Designing a minibinder against Ilyonectria gluconokinase

The target is gluconokinase from Ilyonectria, an enzyme that phosphorylates gluconate.

Target sequence: MAMGKQTHVVVICGPAGSGKSTIAKSLASDLAYVYIEGDNYHTQDAVQRMSDGLPLTEAYRWDWLIRLRDTARSALDNNAVGVVLSCSALKRKHRDVIRILALRSPGVFMSFVYLKVSSDALLLRVRTRKGHYMKEDMVDSQLASLEEPDIAEEDVMTVDASDTIVSVCGTVKSEVLGRICLLA

Starting binder, 67 residues: QSEKEETLKALLDAAKNSGMPPSMISIIEEIFANFRRFSSESEDDEDAEEQAEKLFAIMIRFFEDDQ

Computed backbone of the complex, before any changes:
């Protein structure tokens, strides 16, 4: 049984339409962790590019990931109990950039929750959501970029996100609490 | 660790000479600096050794080709 206090950073990742923000907010509330919305940390130029339906270039993405990681570090430096972060983090290299936070900060543990939803289910969700513009093009672009985590990424919990949002939130909470206990 | 450090230094130098975006070079520099820090600590700390090994693996993956 673990005796010391440890700090956890949990990243909820996956493509647009997977439910990242809703699930991350729910988890952060349940754990009393600081919630960081990854999309709030894009540069102004990157936001304009995405609003035009274009994918981010690698340069914009690296800037974004650094900002996001540094924001998470700032929260921990300000005595946050833990952090839940929503971030698509579609490629392994993107997840690796975020992992550096834990690797350089003693007592900080990193976990990823990858929300797995079939491409058909993502497209259906995008088509049926009110107010969305060019969301199908965004889904296709993100799926083309996706390097789905596998067993080699030992800090990733893959969660089937095809069920209702309430059910998925419950599953994510259970998986994350189990991993926190195992790491403690 | 000495051989791993030399490998990472060579990769960092290659990245700086290749015209990589400054943000990517910044990430690679951070990986290298932290690898050196944890390597210096690893003689007395098994957690530091594990962190150094993870940083080495991350750096190597940054230079692996995707399809």

The site is largely helical, with nonpolar W62, I66, V97, I100 and L103 among charged residues such as D63, R69, K93, D96, R99 and R104. The binder faces it with its second and third helices. All structures and binding effects here come from computer prediction, not from experiment.

Each round alters the template, meaning the best design so far. Positions refer to the binder, while lettered residues belong to the target unless called the binder's.

1. What does F to Y at position 38, in the second helix, do? Prediction: Binding is predicted to improve. Phenylalanine only grazes L103 and R104, whereas tyrosine packs against L103 and hydrogen-bonds to its backbone, so the added hydroxyl probably anchors the ring. The binder's P21 also gains contact with A59. This becomes the template.

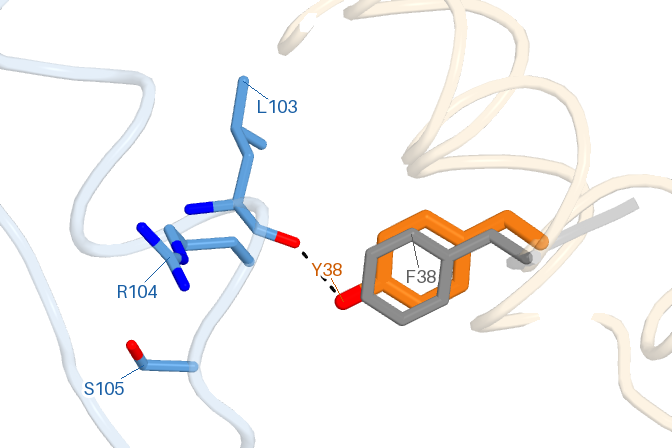
F to Y at position 38 beside L103, R104 and S105, with the old side chain gray, the new one orange and target residues blue. Dashes in these pictures mark polar contacts in a single prediction; the description keeps to bonds found in a majority of the models.

2. How does I to R at position 58, in the third helix, fare? Prediction: It is computed to be strongly unfavorable. Isoleucine rests against D96, a plausible partner for arginine, yet the variant cannot be placed reliably, leaving no contacts to explain why.

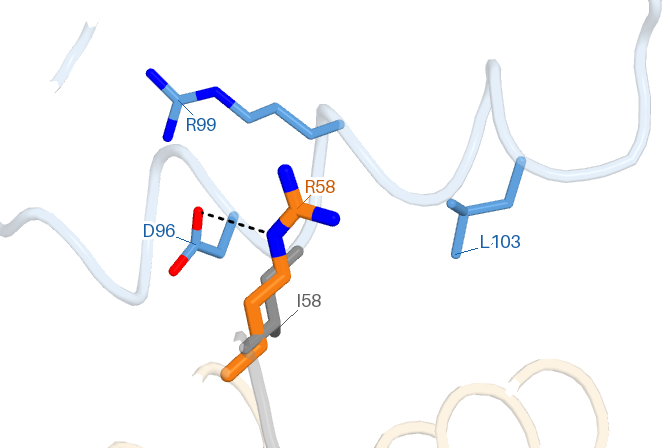
I to R at position 58, with D96, R99 and L103.

3. What follows from M to R at position 24, in the second helix? Prediction: Predicted affinity is lower. Arginine keeps methionine's contact with W62 and adds I66, but the binder's S23 and E64 lose hydrogen bonds to D63 and K93. A charged side chain may sit poorly on this nonpolar patch.

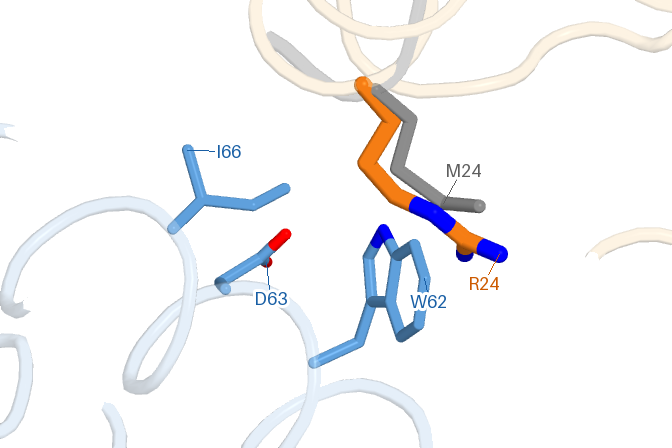
M to R at position 24 near W62, D63 and I66, with the old binder overlaid on the new pose.

4. What about N to L at position 34 and Q to L at position 51? Prediction: The pair comes out ahead in the prediction. Position 34 still lies against R104, while position 51, in the third helix, goes from skimming L103 to packing against it. Better nonpolar coverage may outweigh the lost salt bridge between the binder's D66 and K93. Both leucines carry forward, their separate contributions unknown.

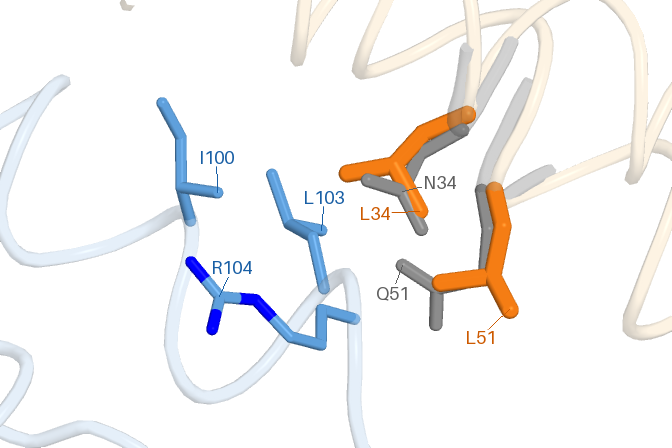
Leucines introduced at positions 34 and 51, with I100, L103 and R104.

5. What is the effect of R to Y at position 37 with F to V at position 62? Prediction: Together they are predicted to impair binding severely. Tyrosine loses arginine's hydrogen bond to the R104 backbone. Valine, in the third helix, still reaches W62 but gives up phenylalanine's contacts with V97 and K93. Either loss could be responsible.

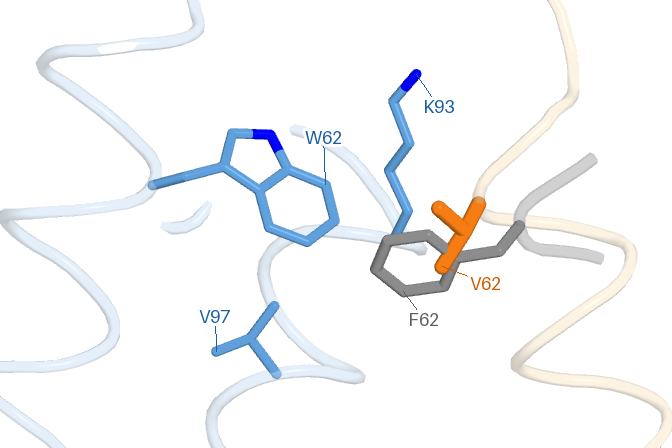
F to V at position 62, with W62, K93 and V97.

6. How does I to R at position 58 do on the current template? Prediction: It comes out far behind in the prediction. Arginine forms a salt bridge with D96 but lies near the positive R92 and R99. The binder's K54 and L55 lose L103, and its R37 loses R104, suggesting that fitting the arginine disturbs the surrounding interface.

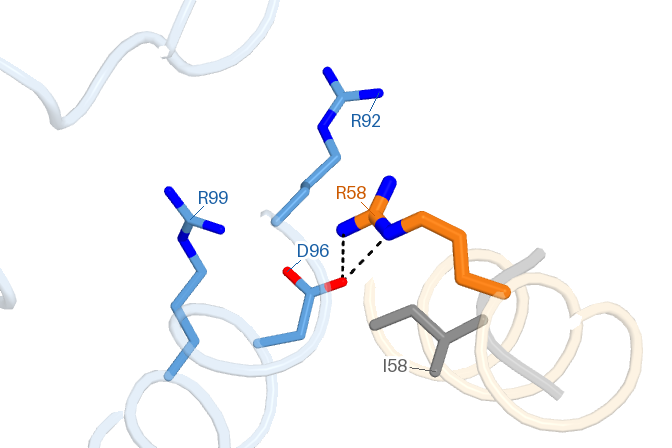
I to R at position 58 near R92, D96 and R99, with the old binder overlaid on the new pose.

7. What happens with I to Y at position 31, L to A at position 55 and I to R at position 58? Prediction: Predicted affinity is higher. Isoleucine at position 31, in the second helix, contacts I100; tyrosine covers D96, I100 and L103 and hydrogen-bonds to the D96 backbone. Alanine largely withdraws from L103. Arginine pairs with D96, still near R99 but no longer near R92. The smaller alanine may make room for the larger residues, so that arginine's value depends on its neighbors. All three enter the template.

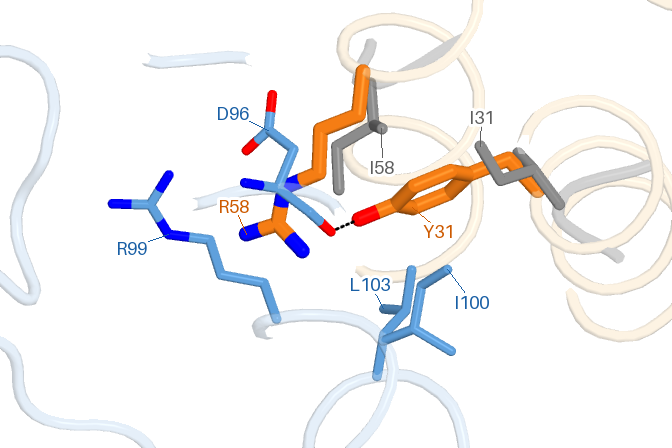
I to Y at position 31 and I to R at position 58, with D96, R99, I100 and L103.

8. What does S to G at position 23, in the second helix, change? Prediction: Predicted binding is essentially unchanged. Glycine gives up serine's hydrogen bond to D63 and most of its packing with W62 and D63, so these contacts seem dispensable. The template keeps serine.

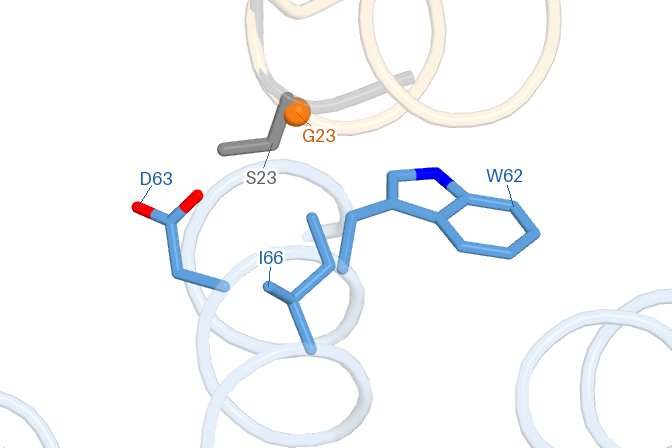
S to G at position 23, with W62, D63 and I66.

9. What comes of S to Y at position 23, E to K at position 30 and R to M at position 37? Prediction: The set is computed to be highly unfavorable, with no dependable binding arrangement. Lysine puts a positive charge where glutamate pairs with R69 and R104, a likely source of repulsion. Tyrosine's bulk, or losing arginine's hydrogen bond to R104, could also matter.

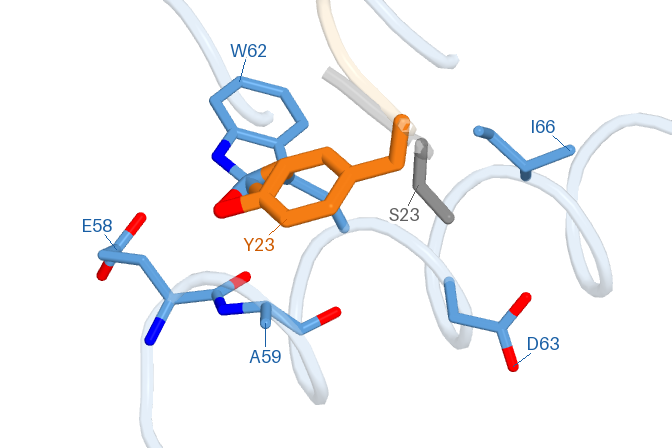
S to Y at position 23, with A59, W62, D63 and I66.

10. How do S to T at position 23, M to Y at position 24 and K to R at position 54 fare? Prediction: Predicted affinity is much lower, and the binder's placement is uncertain. Larger residues may crowd W62, and arginine may not reproduce lysine's salt bridge with E154, but the cause is unresolved.

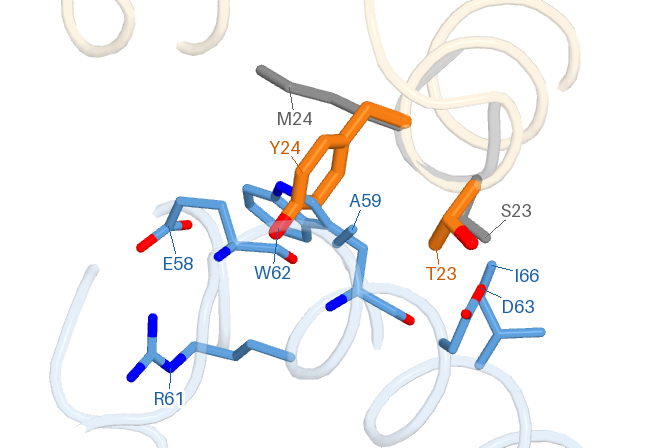
S to T at position 23 and M to Y at position 24 near W62, D63 and I66, overlaid on the template's pose.

11. What about R to H at position 58 with F to D at position 62? Prediction: Binding is predicted to be greatly impaired, and no trustworthy complex emerges. Histidine, shorter and mostly neutral, probably cannot sustain the D96 salt bridge. Aspartate replaces a ring lying against W62, K93 and D96 with a charge that could repel D96.

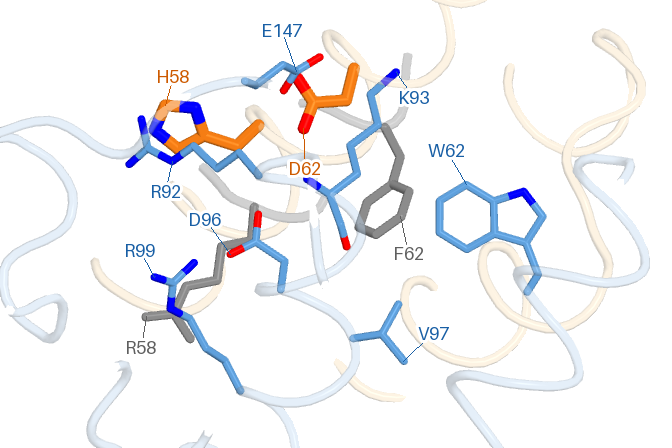
R to H at position 58 and F to D at position 62 near W62, K93 and D96, overlaid on the template's pose.

12. What results from A to S at position 55 with R to E at position 58? Prediction: This variant falls far behind in the prediction. Serine, like alanine, hardly meets L103. Glutamate loses the D96 salt bridge, and the binder's Y31 also leaves D96. Repulsion between the acids is a plausible cause.

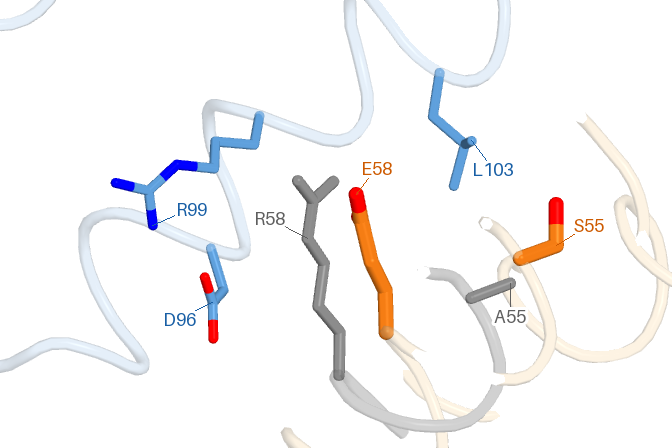
A to S at position 55 and R to E at position 58, with D96, R99 and L103.

13. What do Y to F at position 38, R to K at position 58 and E to Q at position 64 do? Prediction: They are computed to be unfavorable. Phenylalanine loses the hydrogen bond to L103, consistent with round 1. Lysine keeps the D96 salt bridge but sits near both R92 and R99. Glutamine, in the loop after the third helix, loses the backbone hydrogen bond to K93.

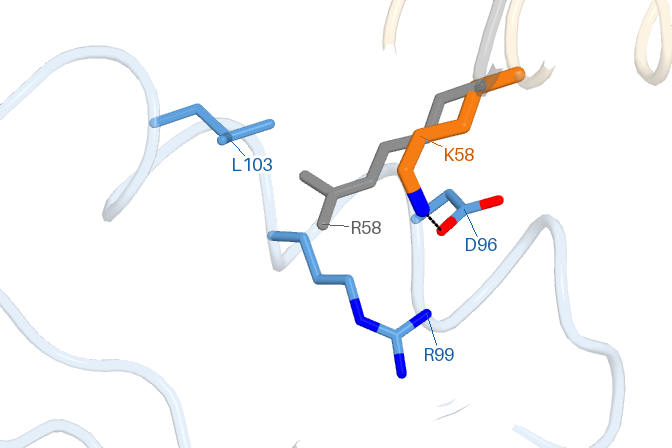
R to K at position 58, with D96, R99 and L103.

14. How does Y to V at position 38 fare alongside R to V at position 58? Prediction: Predicted affinity is lower. The first valine makes no lasting contact with the target, and the second touches D96 without a salt bridge. These short, nonpolar side chains cannot replace the polar links, which probably explains the decline.

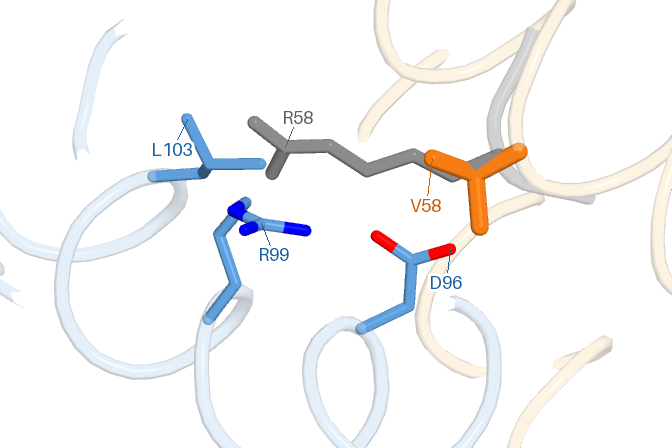
R to V at position 58, with D96, R99 and L103.

15. What follows from F to V at position 62 with E to A at position 64? Prediction: The pair is predicted to impair binding sharply, leaving no reliable placement. As in round 5, valine may be too small to fill the space beside W62, though alanine could also disturb the loop's hydrogen bond to K93.

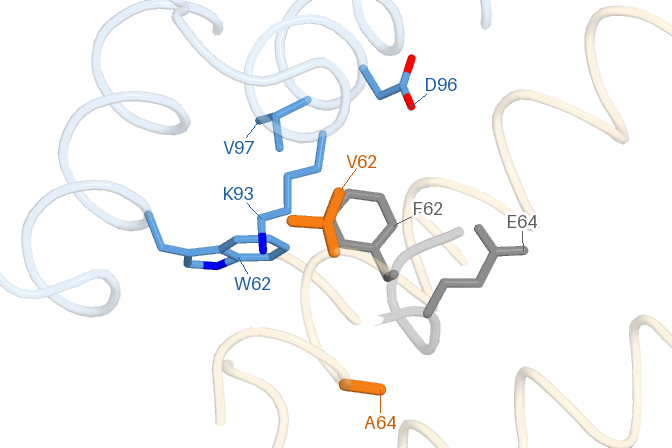
F to V at position 62 and E to A at position 64, with W62, K93, D96 and V97.

16. What happens with E to L at position 30, R to Y at position 58 and E to D at position 64? Prediction: Predicted affinity drops steeply, and the complex is too uncertain to inspect. Leucine and tyrosine remove the charges that pair with R69, R104 and D96, which likely matters more than shortening the loop's acid.

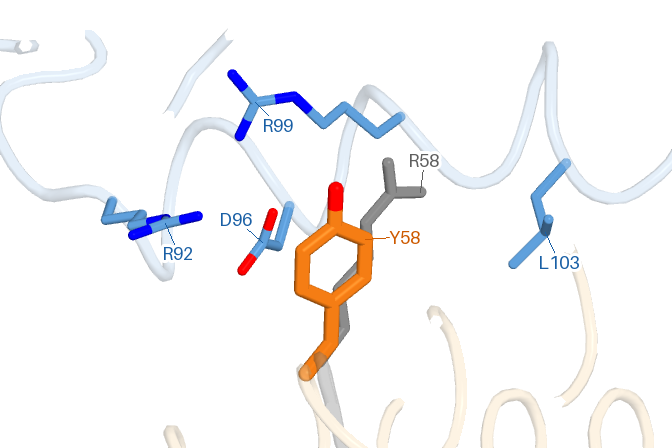
R to Y at position 58 near R92, D96, R99 and L103, overlaid on the template's pose.

17. What is the effect of L to I at position 34, Y to Q at position 38 and K to R at position 54? Prediction: The combination lands well behind in the prediction. Isoleucine retains L103 and R104, but glutamine loses tyrosine's hold on L103, and arginine trades the E154 salt bridge for L103 contact. The binder's R37 also releases R104. These lost polar links may share the blame.

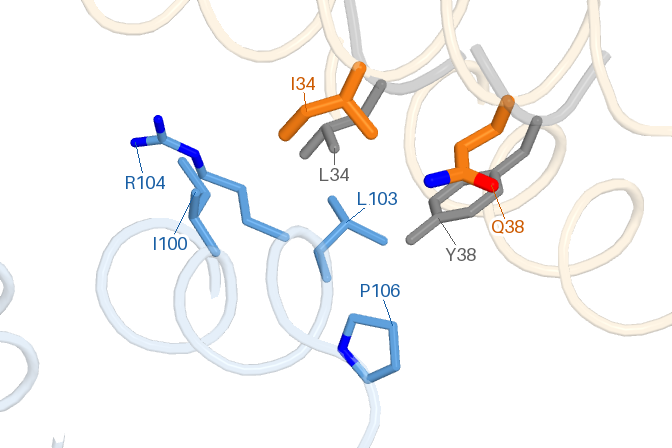
L to I at position 34 and Y to Q at position 38, with I100, L103, R104 and P106.

The best design is the one from round 7, which also carries the substitutions from rounds 1 and 4. It comes out far ahead of the start in the prediction, with a confidently modelled interface.

Final binder: QSEKEETLKALLDAAKNSGMPPSMISIIEEYFALFRRYSSESEDDEDAEELAEKAFARMIRFFEDDQ

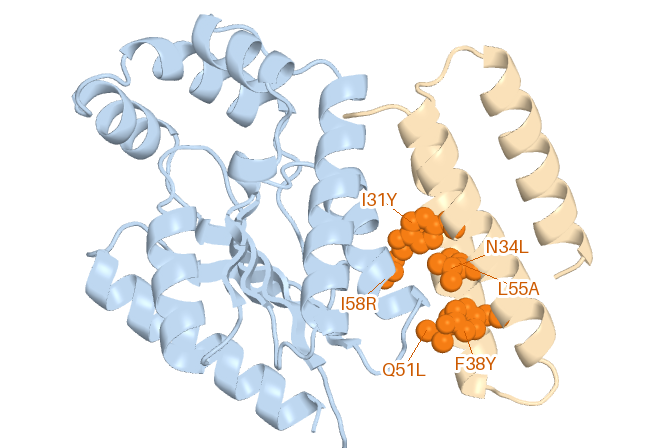
The final complex, with the target pale blue, the binder pale orange and side chains that differ from the start as orange spheres.

What does this target want from a binder? The predictions favor nonpolar coverage of I100 and L103 combined with hydrogen bonds to the target's backbone: tyrosines at positions 31 and 38, leucines at 34 and 51, and arginine at 37. Around W62, they favor keeping methionine at 24 and phenylalanine at 62, while 23 accepts serine or glycine. The preferred charges are glutamate at 30 for R69 and R104, lysine at 54 for E154, and arginine at 58 for D96, the last only in the company of tyrosine at 31 and alanine at 55.

The predictions argue against arginine at 24, a small residue at 62, losing the tyrosine at 38, and removing or reversing the paired charges. Many of these preferences come from combined substitutions, so they are less certain than the isolated predicted gain from tyrosine at position 38.